# An antibody Fv against a WXG100 family protein

The target was a gammaproteobacterial protein of the WXG100 family of type VII secretion targets. Its site was almost entirely helical, with acidic and basic side chains lying among aliphatic and aromatic ones.

Target sequence: MNKLNNITLTEYDFRQLNLMKETLGAYVENKIPLNVLIDRLRDLLDCLQDVNNEWKEQFYEHWLSLEQVYAVALDRNEPQSQYESYINDSVKGMDSLLGL

Starting Fv, heavy and light chains: VH: EVQLVESGGGLVQPGGSLRLSCAASGFTLSSYNMHWVRQAPGKGLEWVAEFISKFGFAYYADSVKGRFTISADTSKNTAYLQMNSLRAEDTAVYYCARDLYSYSSRGVRRYFAYWGQGTLVTVSS VL: DIQMTQSPSSLSASVGDRVTITCRASQSIDIFLAWYQQKPGKAPKLLIYSASTLQSGVPSRFSGSRSGTDFTLTISSLQPEDFATYYCQQGFGSRLTFGQGTKVEIK

In silico complex, binder last:
């Protein structure tokens, strides 16, 4: 088992966290759109079993920021690129929290 | 000390308008998301609106969408709820509430750690 | 919208009793649930957030737990100041929702 923020991970959670990292990488490489990133990360976050609540809260804050950007851009009929700095900040925060 | 003080409630006829204010002290309004939550007499709590300070964007409950507008004036450290086309079912005590954490603390959001005292809105002929 | 169903709607209890209130979400909300206490004529008070984290200043007789979409607030030994109405609230969806409330009355 590996550790996340000094907490021992189950093999299941380690695999789920790696899937989250791969999903984030796919977005950064323009292989999936923002809405797909949001949906997949939500589902993977929900599947985590033994990751502590403080970590989940920090990750959720970044995830919620992406959801809000997507919602705002759709509501205002604006290109996603107008919110790029907010998206990049959240992606960096998630990448840091996934520190695999 | 964090304080929230609502004002602007009163009696108004159906179809009328009212603007509620939420004066904040002890924190910078623009660093937090702000909410309005209402409670009809003898009833439970109903979330009404969220102002997302980061984007100047708002979410609304379906029951008020299109009629209510949440906003903020950072120079006055005050949030507002503009209520138009009021209906009898809008009769309630209206609370403003602040999230537990600011953006900069990177903490949990959407838990109401701080509440005002409430202001009563009565929509009646 | 995510519906939050509380049970029971009311209960009667004595000082010293163990009280359990449940809240069920209509879909997954992970850990993102809060519990509030409200006394007549007062604003709600945050007790617990993130399903099980005790808010600062809240007595340790209050606890929260999660099993899937079922959430429980427990008061281990009811005190006179605990007679109030309790609400759960989900903080996961784009629109926030409360449970309908549970009134805890003196027996």
């Amino acid at each position: 088992m590996n550790k996340l923020n000094n907490i021992t991970l189950t093999e299941y959670d380690f695999r789920q966290l790696n899937l989250m990292k791969e999903t984030l990488g796919a977005y950064v490489e323009n292989k999936i759109p923002l809405n797909v990133l949001i949906d997949r990360l939500r589902d993977l976050l929900d599947c985590l079993q033994d990751v502590n609540n403080e970590w989940k809260e920090q990750f959720y804050e970044h995830w919620l920021s992406l959801e809000q950007v997507y919602a705002v851009a759709l509501d205002r009929n604006e290109p996603q690129s107008q919110y790029e700095s907010y998206i990049n900040d959240s992606v960096k925060g998630m990448d840091s929290l996934l520190g695999l | 000390e964090v304080q929230l003080v609502e004002s602007g409630g009163g009696l108004v006829q159906p179809g009328g308008s009212l603007r509620l204010s939420c004066a904040a002290s002890g924190f910078t309004l623009s660093s937090y998301n702000m909410h309005w939550v209402r409670q009809a007499p003898g009833k439970g709590l109903e979330w009404v609106a969220e102002f997302i300070s980061k984007f100047g964007f708002a979410y609304y409950a379906d029951s008020v969408k299109g009629r209510f507008t949440i906003s903020a004036d950072t120079s006055k450290n005050t949030a507002y709820l503009q209520m138009n086309s009021l209906r009898a079912e809008d009769t309630a005590v209206y609370y403003c509430a602040r999230d537990l954490y600011s953006y900069s603390s990177r903490g949990v959001r959407r838990y109401f750690a701080y509440w005002g005292q409430g202001t009563l809105v009565t929509v009646s002929s | 919208d995510i519906q939050m169903t509380q049970s029971p709607s009311s209960l009667s209890a004595s000082v010293g009793d163990r009280v359990t209130i449940t809240c069920r979400a209509s879909q997954s909300i992970d850990i993102f649930l809060a519990w509030y206490q409200q006394k007549p004529g007062k604003a709600p008070k945050l007790l617990i957030y993130s399903a099980s984290t005790l808010q600062s200043g809240v007595p340790s007789r209050f606890s929260g737990s999660r099993s899937g979409t079922d959430f429980t607030l427990t008061i281990s030994s009811l005190q006179p100041e605990d007679f109030a109405t309790y609400y759960c609230q989900q903080g996961f969806g784009s629109r926030l929702t409360f449970g309908q409330g549970t009134k805890v009355e003196i027996k």

All structures and outcomes described here were predicted by a model, and none was measured. Numbering is sequential along each chain and follows no antibody scheme. Each mutant was made from the parent sequence, meaning the best design up to that point.

## 1. Heavy p.Tyr103Glu/p.Arg106Ala

The CDR-H3 swaps p.Tyr103Glu/p.Arg106Ala were predicted to improve binding and were carried forward. Heavy position 103 only grazed target Glu61, before and after. Heavy Arg106 had hydrogen-bonded to target His62, whereas alanine just brushed Gln58 and Glu61, and heavy Gly107 lost its backbone bond to Glu61. These contacts did not explain the gain.

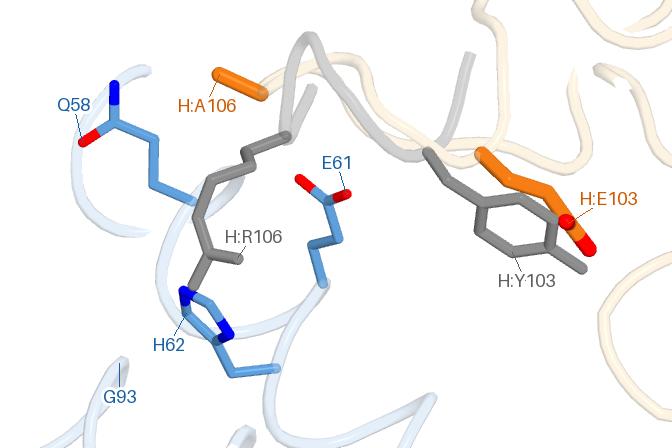
Heavy p.Tyr103Glu/p.Arg106Ala, with old side chains in gray, new ones in orange, and target Gln58, Glu61 and His62 in blue. Each close-up shows one of several predicted models, with close polar atoms joined by dashes; the text follows the consensus of the predictions, so the two can differ.

## 2. Light p.Gln27Trp

With p.Gln27Trp in CDR-L1, the Fv was far less likely to bind, by the model. Light Gln27 had made only glancing contact with target Arg42, and the mutant could not be placed reliably. A bulky indole may fit poorly at this edge, but the contacts offered no clear cause.

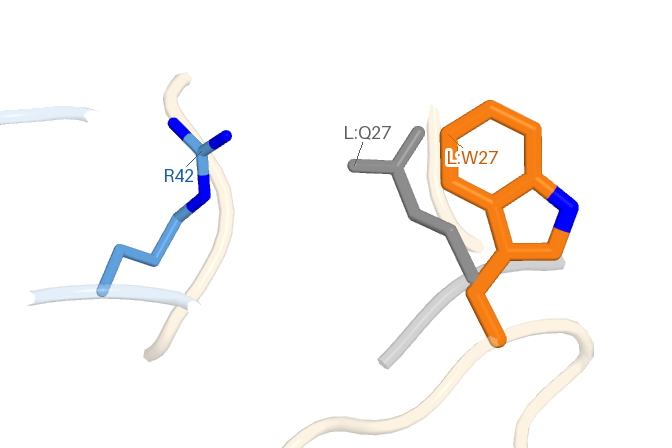
Light p.Gln27Trp beside target Arg42.

## 3. Light p.Asp30Lys

The charge reversal p.Asp30Lys in CDR-L1 was predicted to be severely damaging. Light Asp30 had formed a salt bridge with target Lys56, despite lying near acidic Asp46. The mutant's binding geometry was uncertain, but lysine plausibly turned the attraction to Lys56 into repulsion.

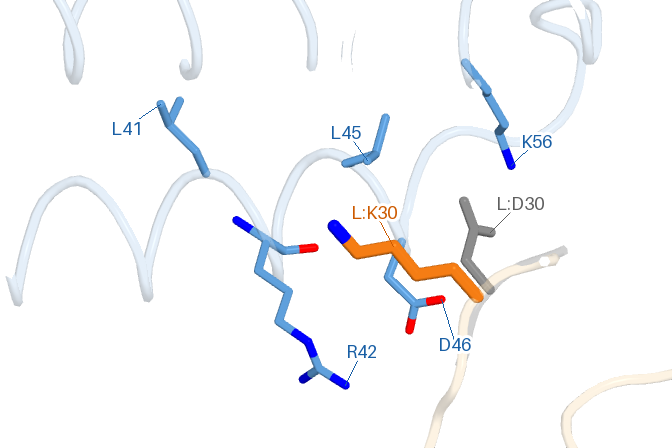
Light p.Asp30Lys laid onto the parent's pose, near target Arg42, Asp46 and Lys56.

## 4. Heavy p.Phe57Met

Predicted affinity was lower after p.Phe57Met in CDR-H2. The ring of heavy Phe57 had rested against target Ala71, Val72 and Asp75. Methionine kept Val72 and reached Tyr83 but left the others, suggesting that a flat ring covered this stretch of helix better than a flexible chain.

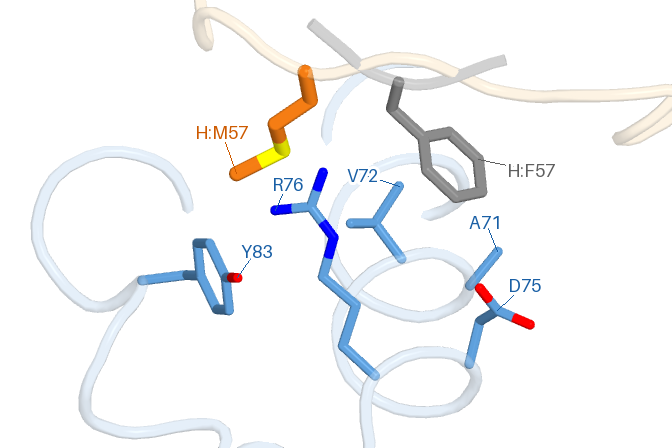
Heavy p.Phe57Met with target Ala71, Val72, Asp75 and Tyr83.

## 5. Light p.Phe92Trp

In CDR-L3, p.Phe92Trp was predicted to improve binding greatly, and it entered the parent sequence. Light Phe92 had lain against target Arg42 and Tyr60, with a backbone hydrogen bond to Tyr60. Tryptophan preserved these contacts, extended to Leu45 and Asp46, and added a backbone bond to Arg42. The larger ring probably filled this surface more completely, outweighing a lost salt bridge between light Arg66 and target Asp46.

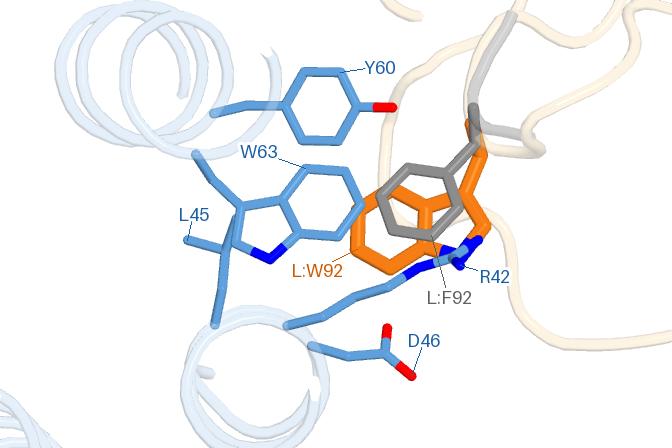
Light p.Phe92Trp among target Arg42, Leu45, Asp46 and Tyr60.

## 6. Heavy p.Val108Gly

The CDR-H3 swap p.Val108Gly was predicted to be tolerated, with essentially no change, and was not retained. Heavy Val108's packing against target Glu57 gave way to a backbone hydrogen bond. Heavy Tyr111 also engaged Glu57, and heavy Ala106 settled against target Gln58, so the rest of the loop apparently compensated.

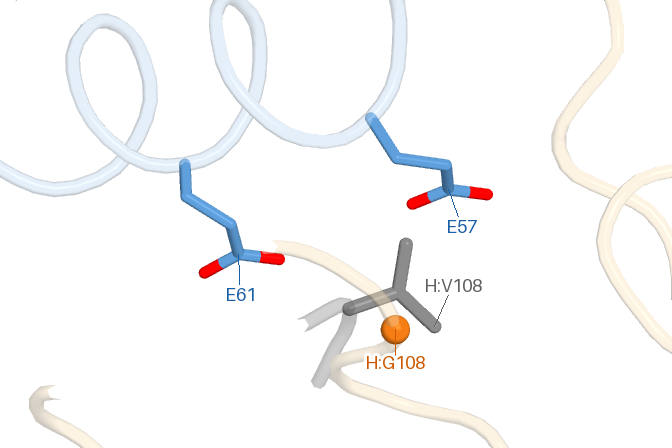
Heavy p.Val108Gly near target Glu57 and Glu61.

## 7. Light p.Ser52Pro/p.Gly93Asn

Together, p.Ser52Pro/p.Gly93Asn in CDR-L2 and CDR-L3 were predicted to impair binding sharply. Light Ser52 had scarcely reached target Asn53, and light Gly93 had skimmed target Arg42. No dependable complex emerged for the mutant. Adding proline and removing glycine both restrict the backbone, so either swap could have distorted its loop.

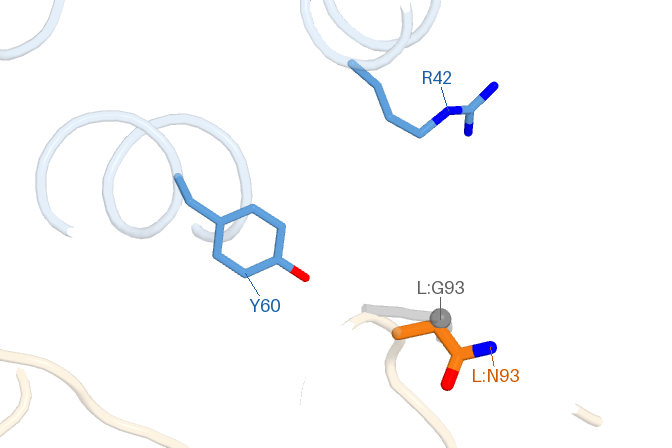
Light p.Gly93Asn with target Arg42 and Tyr60.

## 8. Heavy p.Phe55Tyr

Predicted affinity was much lower with p.Phe55Tyr in CDR-H2. Heavy Phe55 had nestled among target Gln68, Val69, Val72, Tyr83 and Tyr86, with a backbone hydrogen bond to Arg76. Tyrosine held only Val69 and Tyr86, while heavy Phe57 shifted from target Ala71 and Asp75 to Val69 and Tyr83. This largely nonpolar pocket seemed unable to accommodate the hydroxyl, a group that needs both room and a polar partner.

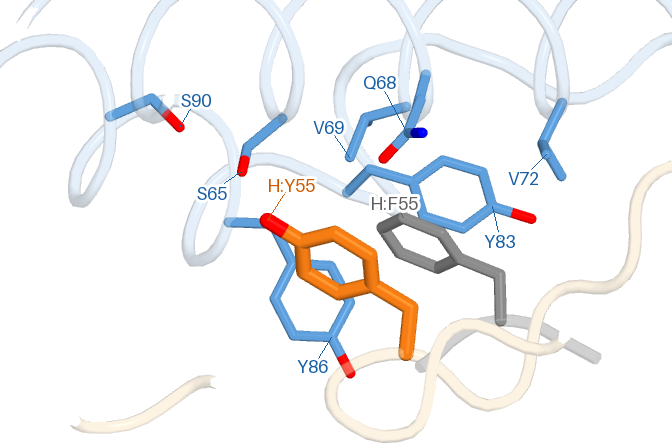
Heavy p.Phe55Tyr amid target Gln68, Val69, Val72, Tyr83 and Tyr86.

## 9. Light p.Ser52Asn/p.Gly91Tyr

The mutant p.Ser52Asn/p.Gly91Tyr, in CDR-L2 and CDR-L3, was more likely to bind, by the model, and became the parent sequence. Light Asn52 turned a marginal contact with target Asn53 into a hydrogen bond. Light Tyr91 gave up glycine's backbone bond to target Tyr60 but lay against Glu57 and hydrogen-bonded to it.

Elsewhere, heavy Arg109 traded a backbone bond to target Glu61 for a salt bridge with Glu54 and contact with Glu57, and light Phe32 reached target Leu45. Heavy Phe57 and Val108 lost some packing. Better pairing of polar groups may have produced the gain, but neither swap was tested alone.

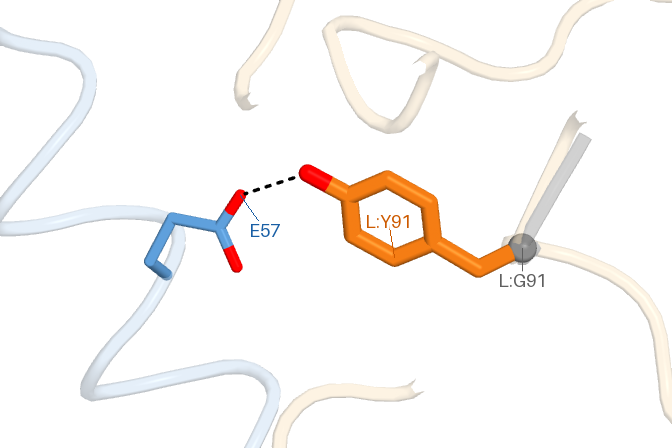
Light p.Gly91Tyr beside target Glu57.

## 10. Heavy p.Ser102Asn/p.Arg109Ile

The CDR-H3 pair p.Ser102Asn/p.Arg109Ile was predicted to be highly damaging. Heavy Ser102 had hydrogen-bonded to target Glu61, but asparagine found no lasting partner. Heavy Arg109 had formed salt bridges with target Glu54 and Glu61, whereas isoleucine merely grazed Glu61. Leaving these carboxylates without their partners was the likely cost.

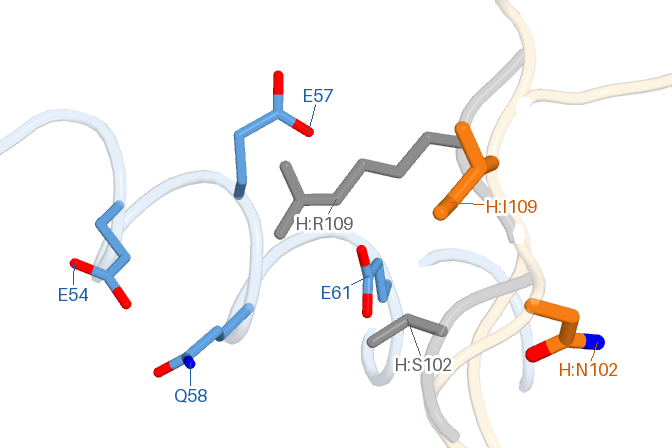
Heavy p.Ser102Asn/p.Arg109Ile with target Glu54, Glu57 and Glu61.

## 11. Heavy p.Ser104Gly/light p.Trp92Phe

The combination heavy p.Ser104Gly/light p.Trp92Phe was predicted to impair binding. Heavy position 104, in CDR-H3, made no persistent target contact in either form. Light Phe92 retained target Arg42 and Tyr60 but gave up Leu45 and Asp46. This mirrored mutant 5 and pointed to the smaller ring, although the glycine may have contributed.

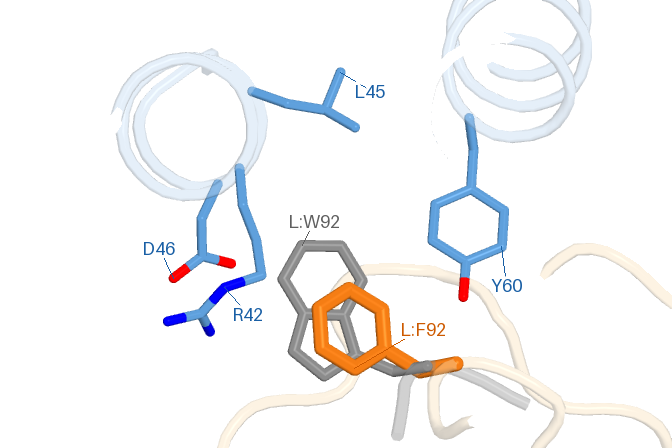
Light p.Trp92Phe near target Arg42, Leu45, Asp46 and Tyr60.

## 12. Heavy p.Ser102His/p.Ser105Arg

By the model, p.Ser102His/p.Ser105Arg in CDR-H3 left the Fv much less likely to bind. Both serines had hydrogen-bonded to target Glu61, and neither replacement held a stable contact. Small hydroxyl groups apparently fitted where larger side chains could not, even one of complementary charge. A new bond from heavy Tyr59 to target Glu67 did not offset the loss.

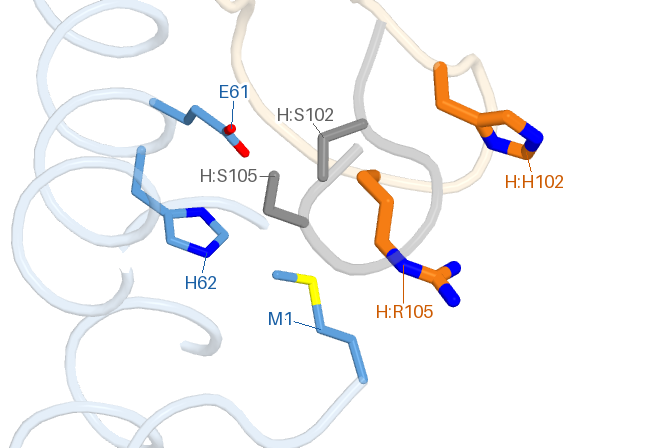
Heavy p.Ser102His/p.Ser105Arg with target Glu61 and His62.

## 13. Heavy p.Arg109Lys

With p.Arg109Lys in CDR-H3, predicted affinity was lower. Lysine kept the salt bridge to target Glu61 but lost the one to Glu54, along with packing against Glu57. New contacts elsewhere, including heavy Val108 with target Leu64, did not compensate. Arginine's broad guanidinium group probably spanned the glutamates in a way that a single amine could not.

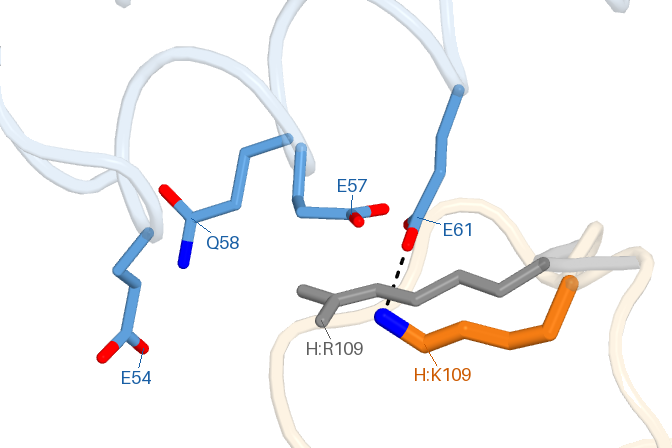
Heavy p.Arg109Lys beside target Glu54, Glu57 and Glu61.

## 14. Heavy p.Val108Tyr/light p.Ile31Asp

The swaps heavy p.Val108Tyr/light p.Ile31Asp, in CDR-H3 and CDR-L1, were predicted to impair binding severely. Heavy Val108 had brushed target Glu61 and Leu64, while light Ile31 had leaned on target Asn53 and Lys56. The model settled on no trustworthy arrangement, so crowding by tyrosine and loss of isoleucine's packing both remained possible causes.

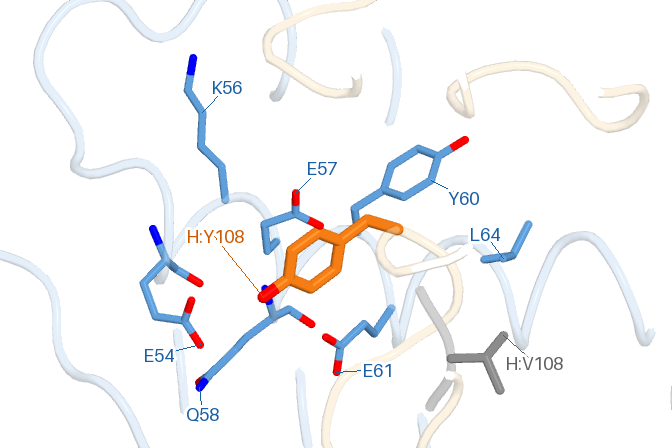
Heavy p.Val108Tyr laid onto the parent's pose, near target Glu57, Tyr60, Glu61 and Leu64.

## 15. Light p.Asp30Ser/p.Tyr91Val

In CDR-L1 and CDR-L3, p.Asp30Ser/p.Tyr91Val was predicted to be damaging. Light Ser30 replaced the like-charge encounter with target Asp46 by a backbone hydrogen bond, but forfeited the Lys56 salt bridge. Light Val91 exchanged tyrosine's hold on target Glu57 for a backbone bond to Tyr60, and heavy Arg109 lost its bridge to target Glu54. These losses presumably outweighed the gains, though the swaps could not be judged separately.

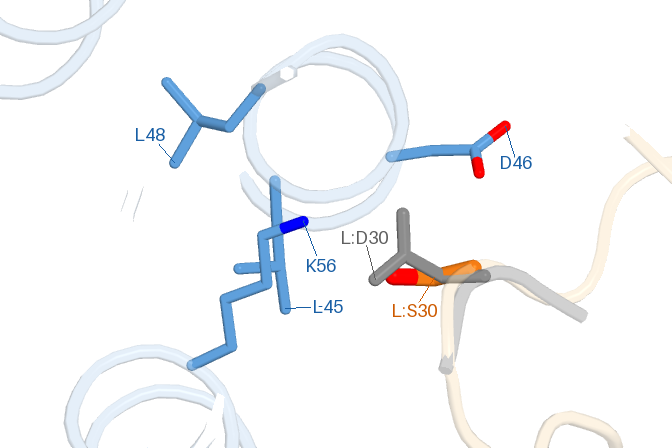
Light p.Asp30Ser with target Leu45, Asp46 and Lys56.

## 16. Light p.Ser50Val

Predicted affinity was far lower for p.Ser50Val in CDR-L2. Light Ser50 had sat against target Glu57 and hydrogen-bonded to it, with a backbone bond to Asn53. The mutant's placement was unreliable, but a branched, nonpolar side chain would be expected to suit that carboxylate poorly.

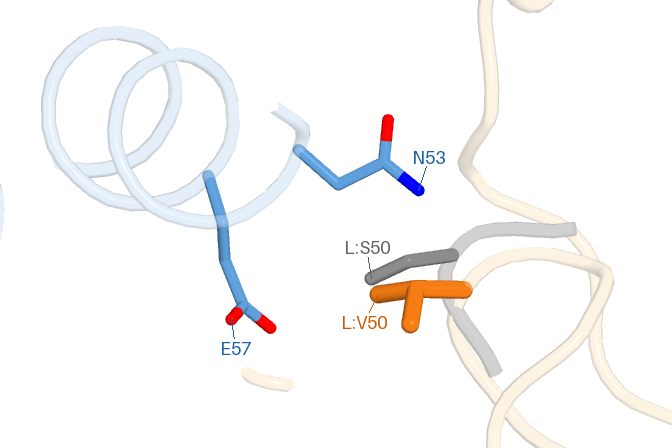
Light p.Ser50Val near target Asn53 and Glu57.

## The resulting design

Mutant 9 was the best overall, carrying heavy p.Tyr103Glu/p.Arg106Ala and light p.Ser52Asn/p.Gly91Tyr/p.Phe92Trp. By the model, it was far more likely to bind than the starting Fv, and its interface was predicted with confidence.

Final sequence: VH: EVQLVESGGGLVQPGGSLRLSCAASGFTLSSYNMHWVRQAPGKGLEWVAEFISKFGFAYYADSVKGRFTISADTSKNTAYLQMNSLRAEDTAVYYCARDLYSESSAGVRRYFAYWGQGTLVTVSS VL: DIQMTQSPSSLSASVGDRVTITCRASQSIDIFLAWYQQKPGKAPKLLIYSANTLQSGVPSRFSGSRSGTDFTLTISSLQPEDFATYYCQQYWGSRLTFGQGTKVEIK

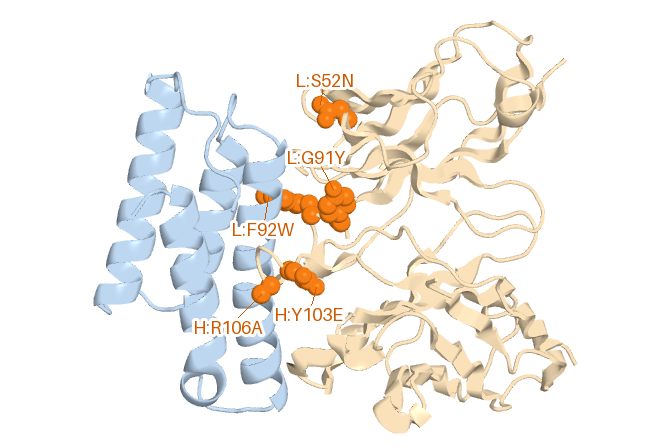
The whole final complex, with the target in pale blue, the Fv in pale orange, and side chains that differ from the start as orange spheres.

## What this target wants from a binder

The predictions favored aromatic packing on either side of a polar center. On one side, phenylalanines at heavy 55 and 57 covered the patch around target Val69, Val72, Tyr83 and Tyr86. On the other, light Trp92 spanned target Arg42, Leu45, Asp46 and Tyr60, with light Phe32 sharing that surface.

Between them, target Glu54, Glu57 and Glu61 were best served by arginine at heavy 109 and hydroxyl groups from heavy Ser102 and Ser105 and light Ser50 and Tyr91. Light Asp30, Ile31 and Asn52 engaged target Lys56 or Asn53. Among these residues, only heavy Arg109 and light Ser50 and Asp30 were tested singly, so the other preferences were less certain.

The predictions disfavored a hydroxyl on heavy Phe55, methionine at heavy 57, lysine at heavy 109 or light 30, tryptophan at light 27 and valine at light 50. Positive charge alone did not appear to satisfy the acidic center, where the favored side chains also had the size and reach to pair with particular glutamates.